# Fitting a helical minibinder to the strands and loops of a DUF2007 domain

A binder at this site faces mixed chemistry. Nonpolar side chains lie among charged ones and beside backbone groups able to form hydrogen bonds, and covering any polar group costs it its contact with water. The target is a DUF2007 domain-containing protein from Bdellovibrionota, and the binder is a 74-residue minibinder.

Target sequence: MEGAVDRFVVITTTSEQVLANKTCQAIEDAGIPVMLDHRQIGSGQRFASGFRVLVPSQHSQTAQRLAQATSSAYYVTSATSAI

Starting design: PSEEEIVRIIMRGLRRELRRRGGPLSPEEVFEFAIEVIRELAPGISEREVNEILRRVFRRWNRLLQRYRERLAQ

Predicted structure:
């Protein structure tokens, strides 16, 4: 049922554009369709970035594992770099 | 029609809708539109072929939204 809206699922969210981009790249490298939904989150005139990474549901488990690995590597690097 | 032709047709429709609305479609709307076009143009297509078309559409759509957002931020 490829046309069902509920079969396109969010597998991760982040406020960091670099992590979102790396996550999407890892998923694309695995041959999985992926969409990055960049929303400005907040009220009034304040800009806050929010990123949702979405994939078709049949790929969700693999995409989640790739996202987890990407996030783990990203935060290790960010914590040690402090530059 | 070839996968690339289907991708081009989907992107033309998405770009037209972006202009008509004056704002971006949701991820779900993009997905639904792509599936509708695929069903119309290639009703016997395999799941793997659908996967490849979606991958190409989503990559191009992500880039288009980036450019659109940059224009609004100026």
């Amino acid at each position: 049922m490829e046309g069902a809206v509920d079969r396109f699922v969010v597998i991760t969210t982040t406020s960091e554009q670099v992590l979102a981009n790396k996550t999407c790249q890892a998923i694309e490298d695995a041959g999985i369709p992926v969409m990055l939904d960049h929303r400005q989150i907040g009220s009034g005139q304040r800009f806050a970035s929010g990123f949702r990474v979405l994939v078709p549901s049949q790929h969700s488990q693999t995409a989640q594992r790739l996202a987890q690995a990407t996030s783990s590597a990203y935060y290790v690097t960010s914590a040690t770099s402090a530059i | 029609p070839s996968e690339e032709e289907i991708v081009r047709i989907i992107m033309r429709g998405l770009r037209r809708e972006l202009r008509r609305r004056g704002g971006p479609l949701s991820p779900e709307e993009v997905f639904e539109f792509a599936i509708e076009v695929i069903r119309e143009l290639a009703p016997g297509i395999s799941e793997r072929e659908v996967n490849e078309i979606l991958r190409r559409v989503f990559r191009r759509w992500n880039r288009l939204l980036q450019r659109y957002r940059e224009r609004l931020a100026q």

At the start, binder helix 2 sets Pro27, Val30 and Phe31 against a strand surface that includes target Phe8 and Met35. Binder helix 3 runs along the target from Gly31 to His38.

All structures and effects described here come from computation, and none has been measured experimentally. Each round mutates the working design, meaning the best one so far, and is judged against it.

## The surface around target Phe8

Problem: In round 1, what do E3L, F31Y and V37T do to the starting design?

Solution: The variant is expected to be a stronger binder and becomes the working design. Binder Phe31 touches only target Phe8, whereas Tyr31 also reaches target Asp6, Arg7 and Pro56 and hydrogen-bonds to the backbone of Val5. Tyrosine keeps the ring and adds a hydroxyl, a plausible fit for this partly polar spot. The other two positions make no lasting contact, though their contribution cannot be separated.

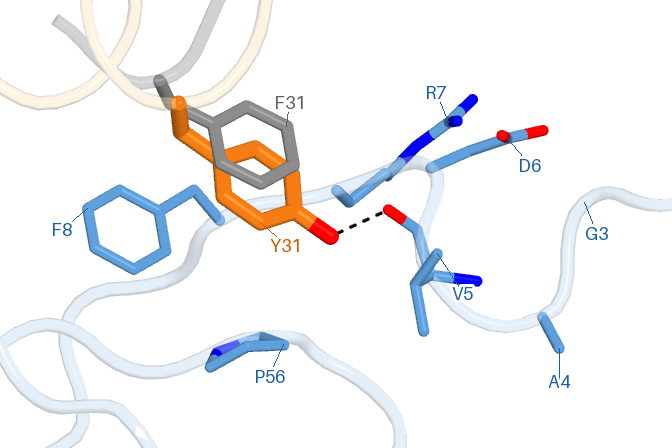
F31Y near target Val5, Arg7, Phe8 and Pro56, with the old side chain gray, the new one orange and the target blue. These views use one predicted model apiece and draw its polar contacts as dashes; the description keeps to bonds found in a majority of the models.

Problem: How do Y31N and F58N fare in round 2?

Solution: The design is far less likely to bind, by the model, and has no reliable placement. Both original rings touch target Phe8, and binder Phe58 also covers target Pro33, Val34 and Met35. Small, polar asparagines probably cannot replace that nonpolar cover.

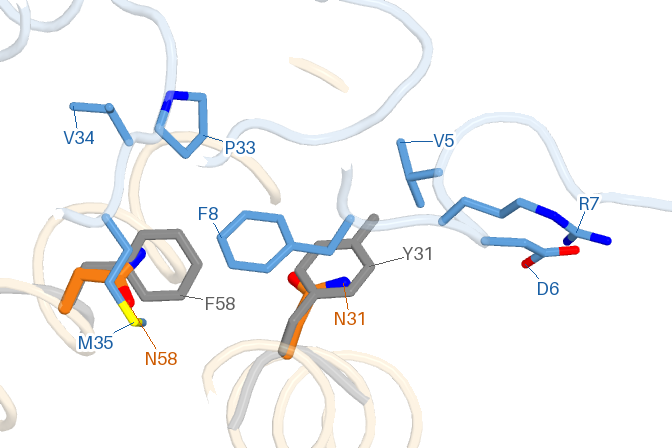
F58N and Y31N, overlaid on the earlier pose, near target Phe8, Pro33 and Met35.

Problem: What follows from P27Y, R55G and F58M in round 3?

Solution: A much weaker binder is expected, with no dependable docking. Binder Pro27 ordinarily nestles against target Met35, Asp37 and Leu54, where tyrosine may be too bulky. Glycine removes the binder Arg55 side chain from the target's Gly31 to Pro33 loop, and methionine replaces a central ring. Any of these could be responsible.

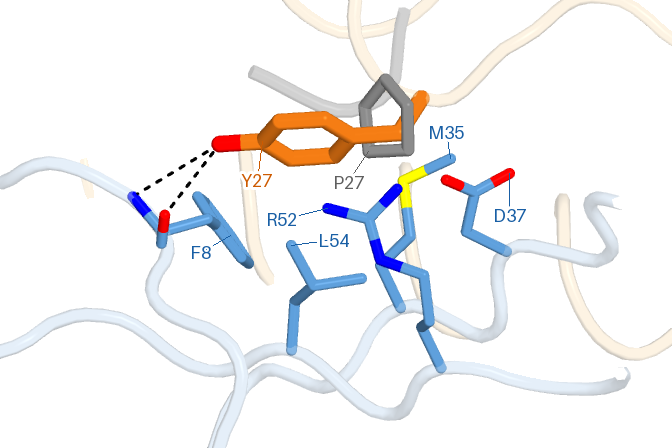
P27Y beside target Phe8, Met35, Asp37 and Leu54.

Problem: Round 4 pairs E28D with F58M. What happens?

Solution: This variant is expected to be a far weaker binder. Binder Asp28 gains a salt bridge to target Arg7, but Met58 holds only target Phe8 and Met35, letting go of Pro33 and Val34. Binder Trp61 also leaves target Met35. The added charge pair apparently cannot repay the lost packing.

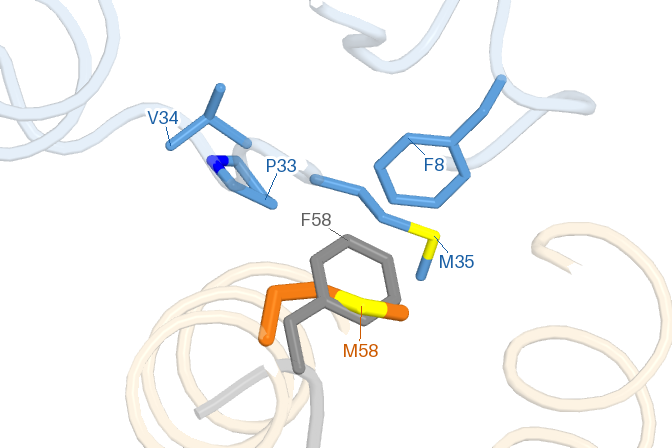
F58M among target Phe8, Pro33, Val34 and Met35.

## The acidic rim and the loop at target Pro33

Problem: What is the effect of R39Y and R59M in round 5?

Solution: Predicted binding is about the same, and the mutations are not kept. Binder Arg39 and Arg59 give up salt bridges to target Asp6 and Glu28, respectively, although Met59 still touches that glutamate. Peripheral charge pairs may be worth little because water competes for them.

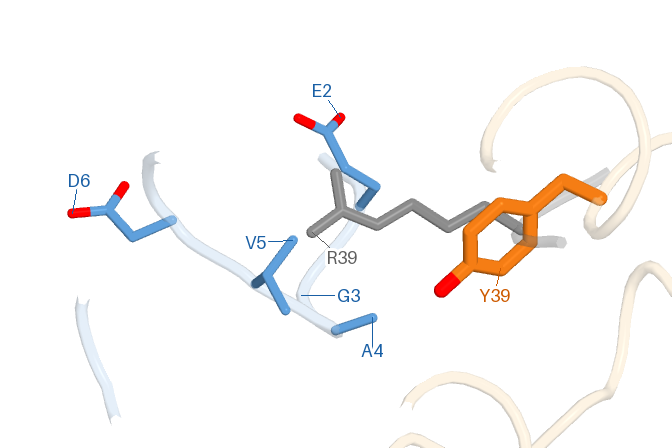
R39Y near the target stretch from Glu2 to Asp6.

Problem: Where do L54A and R55M take the design in round 6?

Solution: By the model, it is much less likely to bind, and its position is uncertain. Binder Leu54 and Arg55 both rest on target Pro33 in the working design. Alanine may be too short to reach it, while methionine lacks arginine's polar tip.

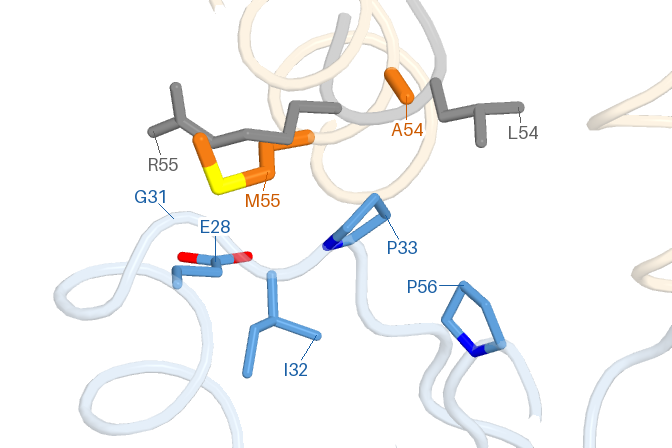
R55M and L54A by target Gly31, Ile32 and Pro33.

## The strand face and its edge

Problem: Round 7 brings E28W and I35V. How does the design respond?

Solution: A stronger binder is expected, and both mutations join the working design. Binder Glu28 only grazes the target, but Trp28 lies against target Phe8, Val10, Arg52 and Leu54 and hydrogen-bonds to the Phe8 backbone. Binder Asn51 and Asn62 also gain bonds to the target backbone. Binder position 35 stays out of steady contact, so the broad indole with its NH donor is the likelier cause.

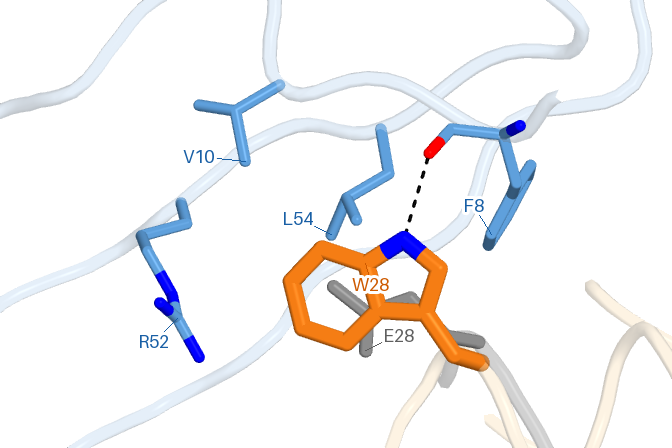
E28W against target Phe8, Val10, Arg52 and Leu54.

Problem: What comes of R55I, F58W and W61R in round 8?

Solution: The result is expected to be a much weaker binder, and it docks differently. Binder Ile55 and Trp58 now meet target Met35, and neither holds target Pro33. Binder Arg61 trades packing on that methionine for a salt bridge to target Glu28. The new contacts seem a poor exchange for the original fit.

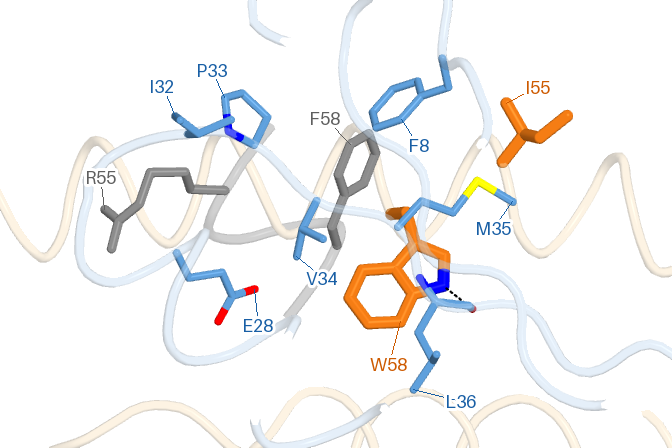
F58W and R55I near target Pro33, Val34, Met35 and Leu36.

Problem: How does the design take R55Y and R59Q in round 9?

Solution: Binding is far less likely, by the model, and no convincing complex emerges. Binder Arg59 scarcely reaches target Glu28, so suspicion falls on binder position 55, where a rigid ring may not follow the target loop as arginine does.

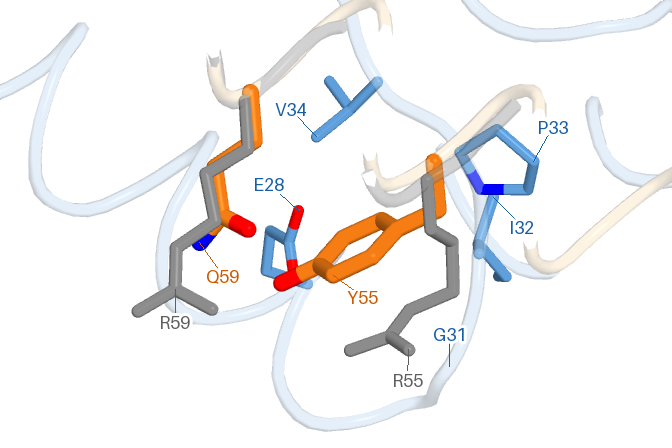
R55Y and R59Q, overlaid on the earlier pose, near target Glu28, Gly31 and Pro33.

Problem: Round 10 combines P27E, E47N and F58M. What is the outcome?

Solution: A far weaker binder is predicted, without a settled orientation. Binder Glu47 has little contact to lose, but Glu27 would put a negative charge near target Asp37. Repulsion there could compound the loss of the binder's Phe58 ring.

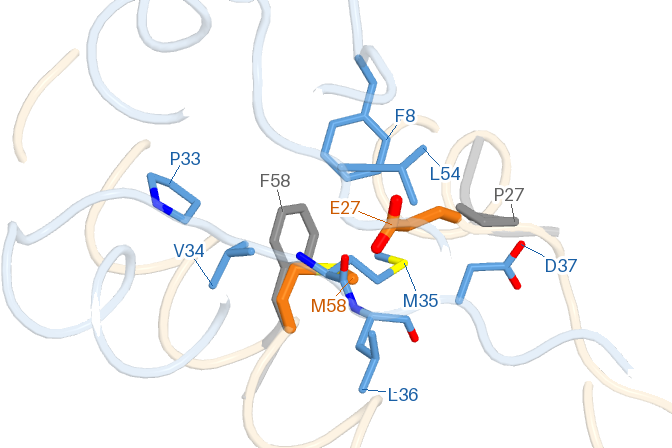
F58M and P27E, overlaid on the earlier pose, near target Phe8, Met35 and Asp37.

Problem: What do N62P and R69Y do in round 11?

Solution: They make the design much less likely to bind, by the model, which cannot place it reliably. Binder Asn62 normally hydrogen-bonds to the backbone of target Val34 and Leu36, and binder Arg69 to target His38. Proline cannot reproduce the amide's bonds and may kink the helix, while tyrosine may not match arginine's reach.

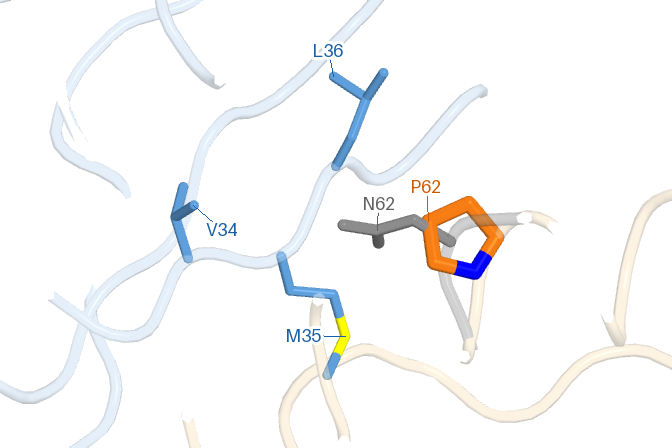
N62P, overlaid on the earlier pose, beside target Val34, Met35 and Leu36.

## The polar borders of the site

Problem: How do N51Y, R55L and R69E play out in round 12?

Solution: The variant is expected to be a far weaker binder, with no trustworthy arrangement. Binder Asn51 bridges the target's Gly31 backbone and His59, a role that probably suits a compact amide. The arginines facing target Pro33 and His38 vanish too, so the cause cannot be assigned.

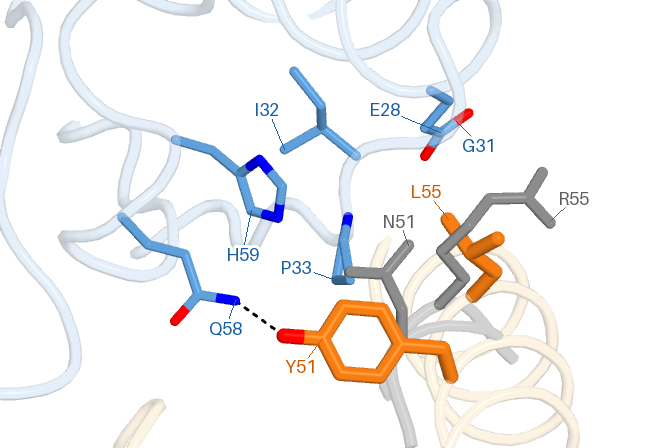
N51Y and R55L near target Gly31, Pro33 and His59.

Problem: What about R39Y with R59K in round 13?

Solution: By the model, this design is far less likely to bind and finds no clear seat. The two binder arginines merely brush target Glu2 and Glu28, and R39Y is tolerated in round 5 on an earlier working design. The contacts do not explain this result.

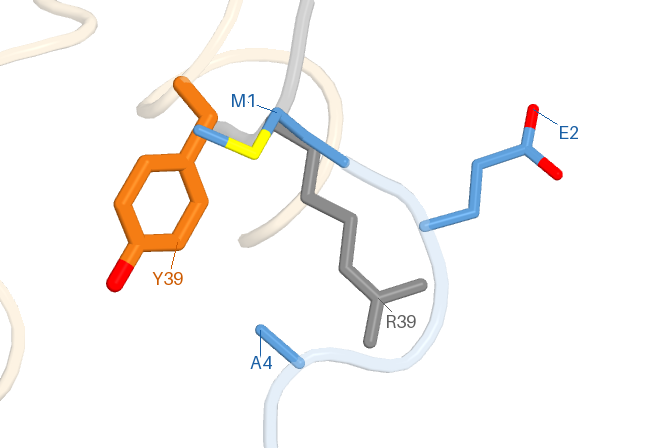
R39Y near target Met1, Glu2 and Ala4.

## Helix 2 and the far end of helix 3

Problem: Round 14 returns to helix 3 with R55K and F58W. What changes?

Solution: A much weaker binder is expected, and its docking is unresolved. Both mutations preserve chemical class but alter shape. Tryptophan may crowd the space by target Phe8 and Met35, or lysine may fit target Pro33 less well than arginine.

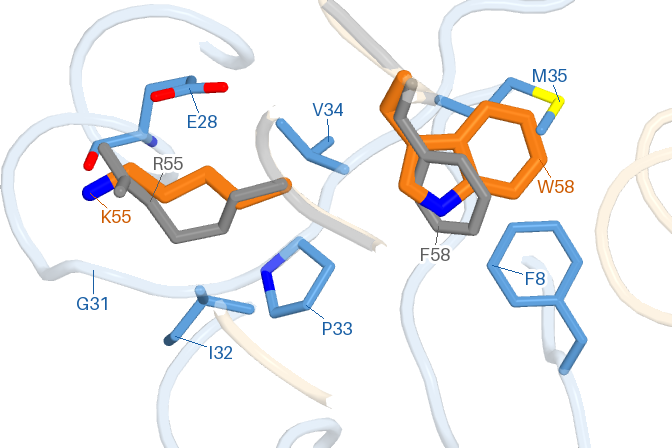
F58W and R55K, overlaid on the earlier pose, near target Phe8, Pro33 and Met35.

Problem: What results from W28V and R69L in round 15?

Solution: The design is predicted to be a far weaker binder. Binder Val28 keeps none of tryptophan's steady contacts, presumably because it is too short. Binder Leu69 still touches target His38 but cannot hydrogen-bond through its side chain, and binder Asn51 loses its bonds as well.

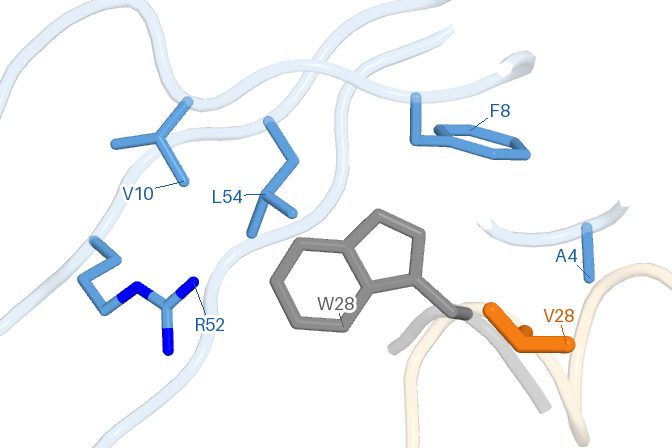
W28V facing target Phe8, Val10, Arg52 and Leu54.

Problem: How do L25I and L65M fare in round 16?

Solution: The variant is expected to be a stronger binder and becomes the working design. Neither binder position, 25 in a loop or 65 in helix 3, contacts the target steadily before or after, and binder Arg69 even loses its bond to the target His38 backbone. The contacts offer no explanation, though a change within the binder is possible.

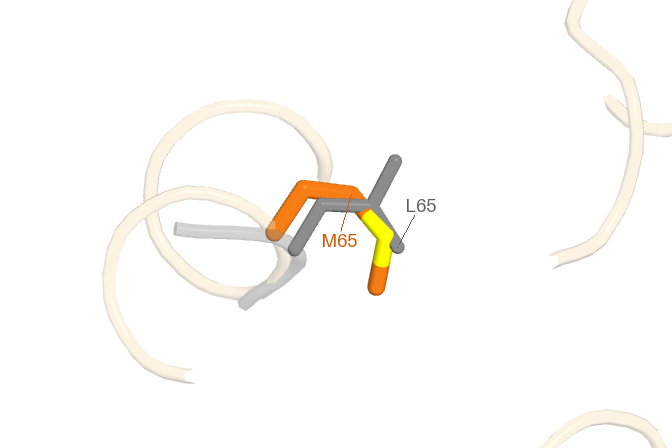
L65M, with no target residue close enough to draw.

Problem: In round 17, what do Y31M and L54V bring?

Solution: A much weaker binder is expected. Binder Val54 still meets target Pro33, but Met31 retains only target Phe8, dropping Arg7 and Pro56. Binder Trp28 also loses its backbone bond and its contact with target Val10, suggesting that the tyrosine helps seat its neighbor.

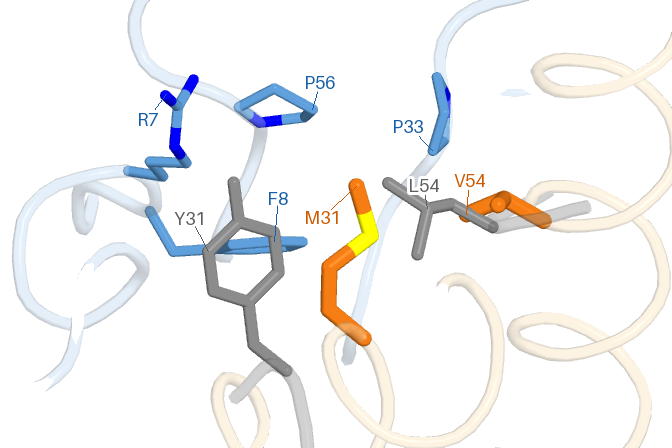
Y31M and L54V near target Arg7, Phe8, Pro33 and Pro56.

Problem: What happens with P27V and Y31V in round 18?

Solution: The design is far less likely to bind, by the model, and shifts on the target. Binder Val27 keeps proline's partners, while Val31 reaches only target Phe8. Binder Trp28 again loses its backbone bond, along with target Val10 and Arg52. The echo of round 17 points to the missing tyrosine, though neither round isolates it.

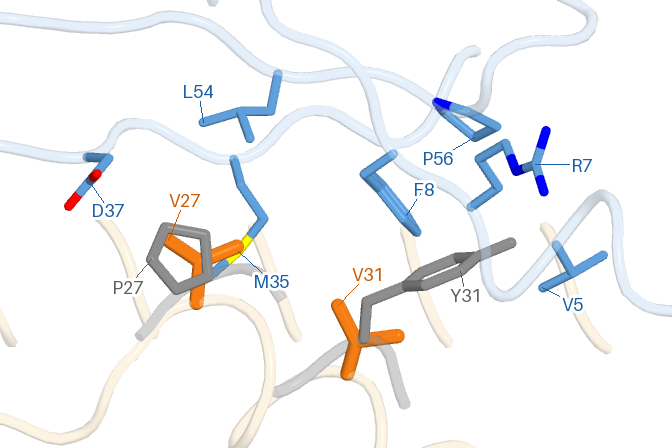
P27V and Y31V near target Arg7, Phe8, Met35 and Pro56.

## The interface as a whole

The best design overall is that of round 16, carrying E3L, L25I, E28W, F31Y, I35V, V37T and L65M. It is expected to be a far stronger binder than the start, and its interface is predicted with confidence.

Final design: PSLEEIVRIIMRGLRRELRRRGGPISPWEVYEFAVETIRELAPGISEREVNEILRRVFRRWNRLMQRYRERLAQ

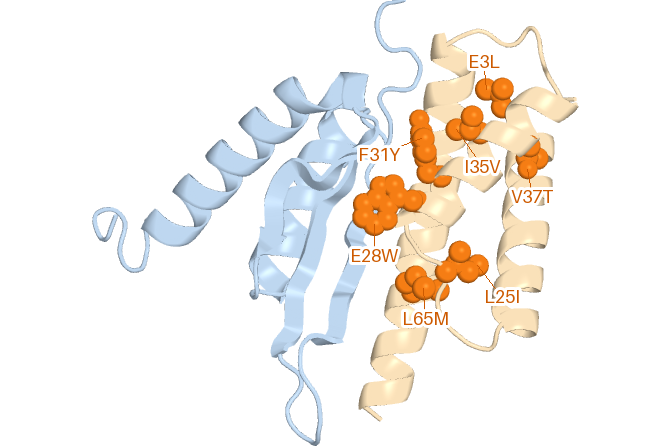
The final complex, with the target pale blue, the binder pale orange and side chains that differ from the start as orange spheres.

The predictions favor a cluster of aromatic rings around target Phe8. Binder Trp28 spreads across the strand face and bonds to the backbone, Tyr31 extends toward target Arg7 and Pro56, and Phe58 spans target Pro33 to Met35. Binder Pro27, Val30 and Trp61 complete the nonpolar cover of that methionine.

Along helix 3, they favor binder Leu54 and Arg55 against target Pro33, compact amides at binder positions 51 and 62 to bond with the target backbone, and Arg69 to reach target His38.

Because the mutations come in groups, the cautions are inferences. The predictions disfavor shrinking binder Trp28 or Tyr31, putting proline into helix 3, trading central packing for a salt bridge, and replacing binder Arg55 or Phe58, even with chemically similar residues.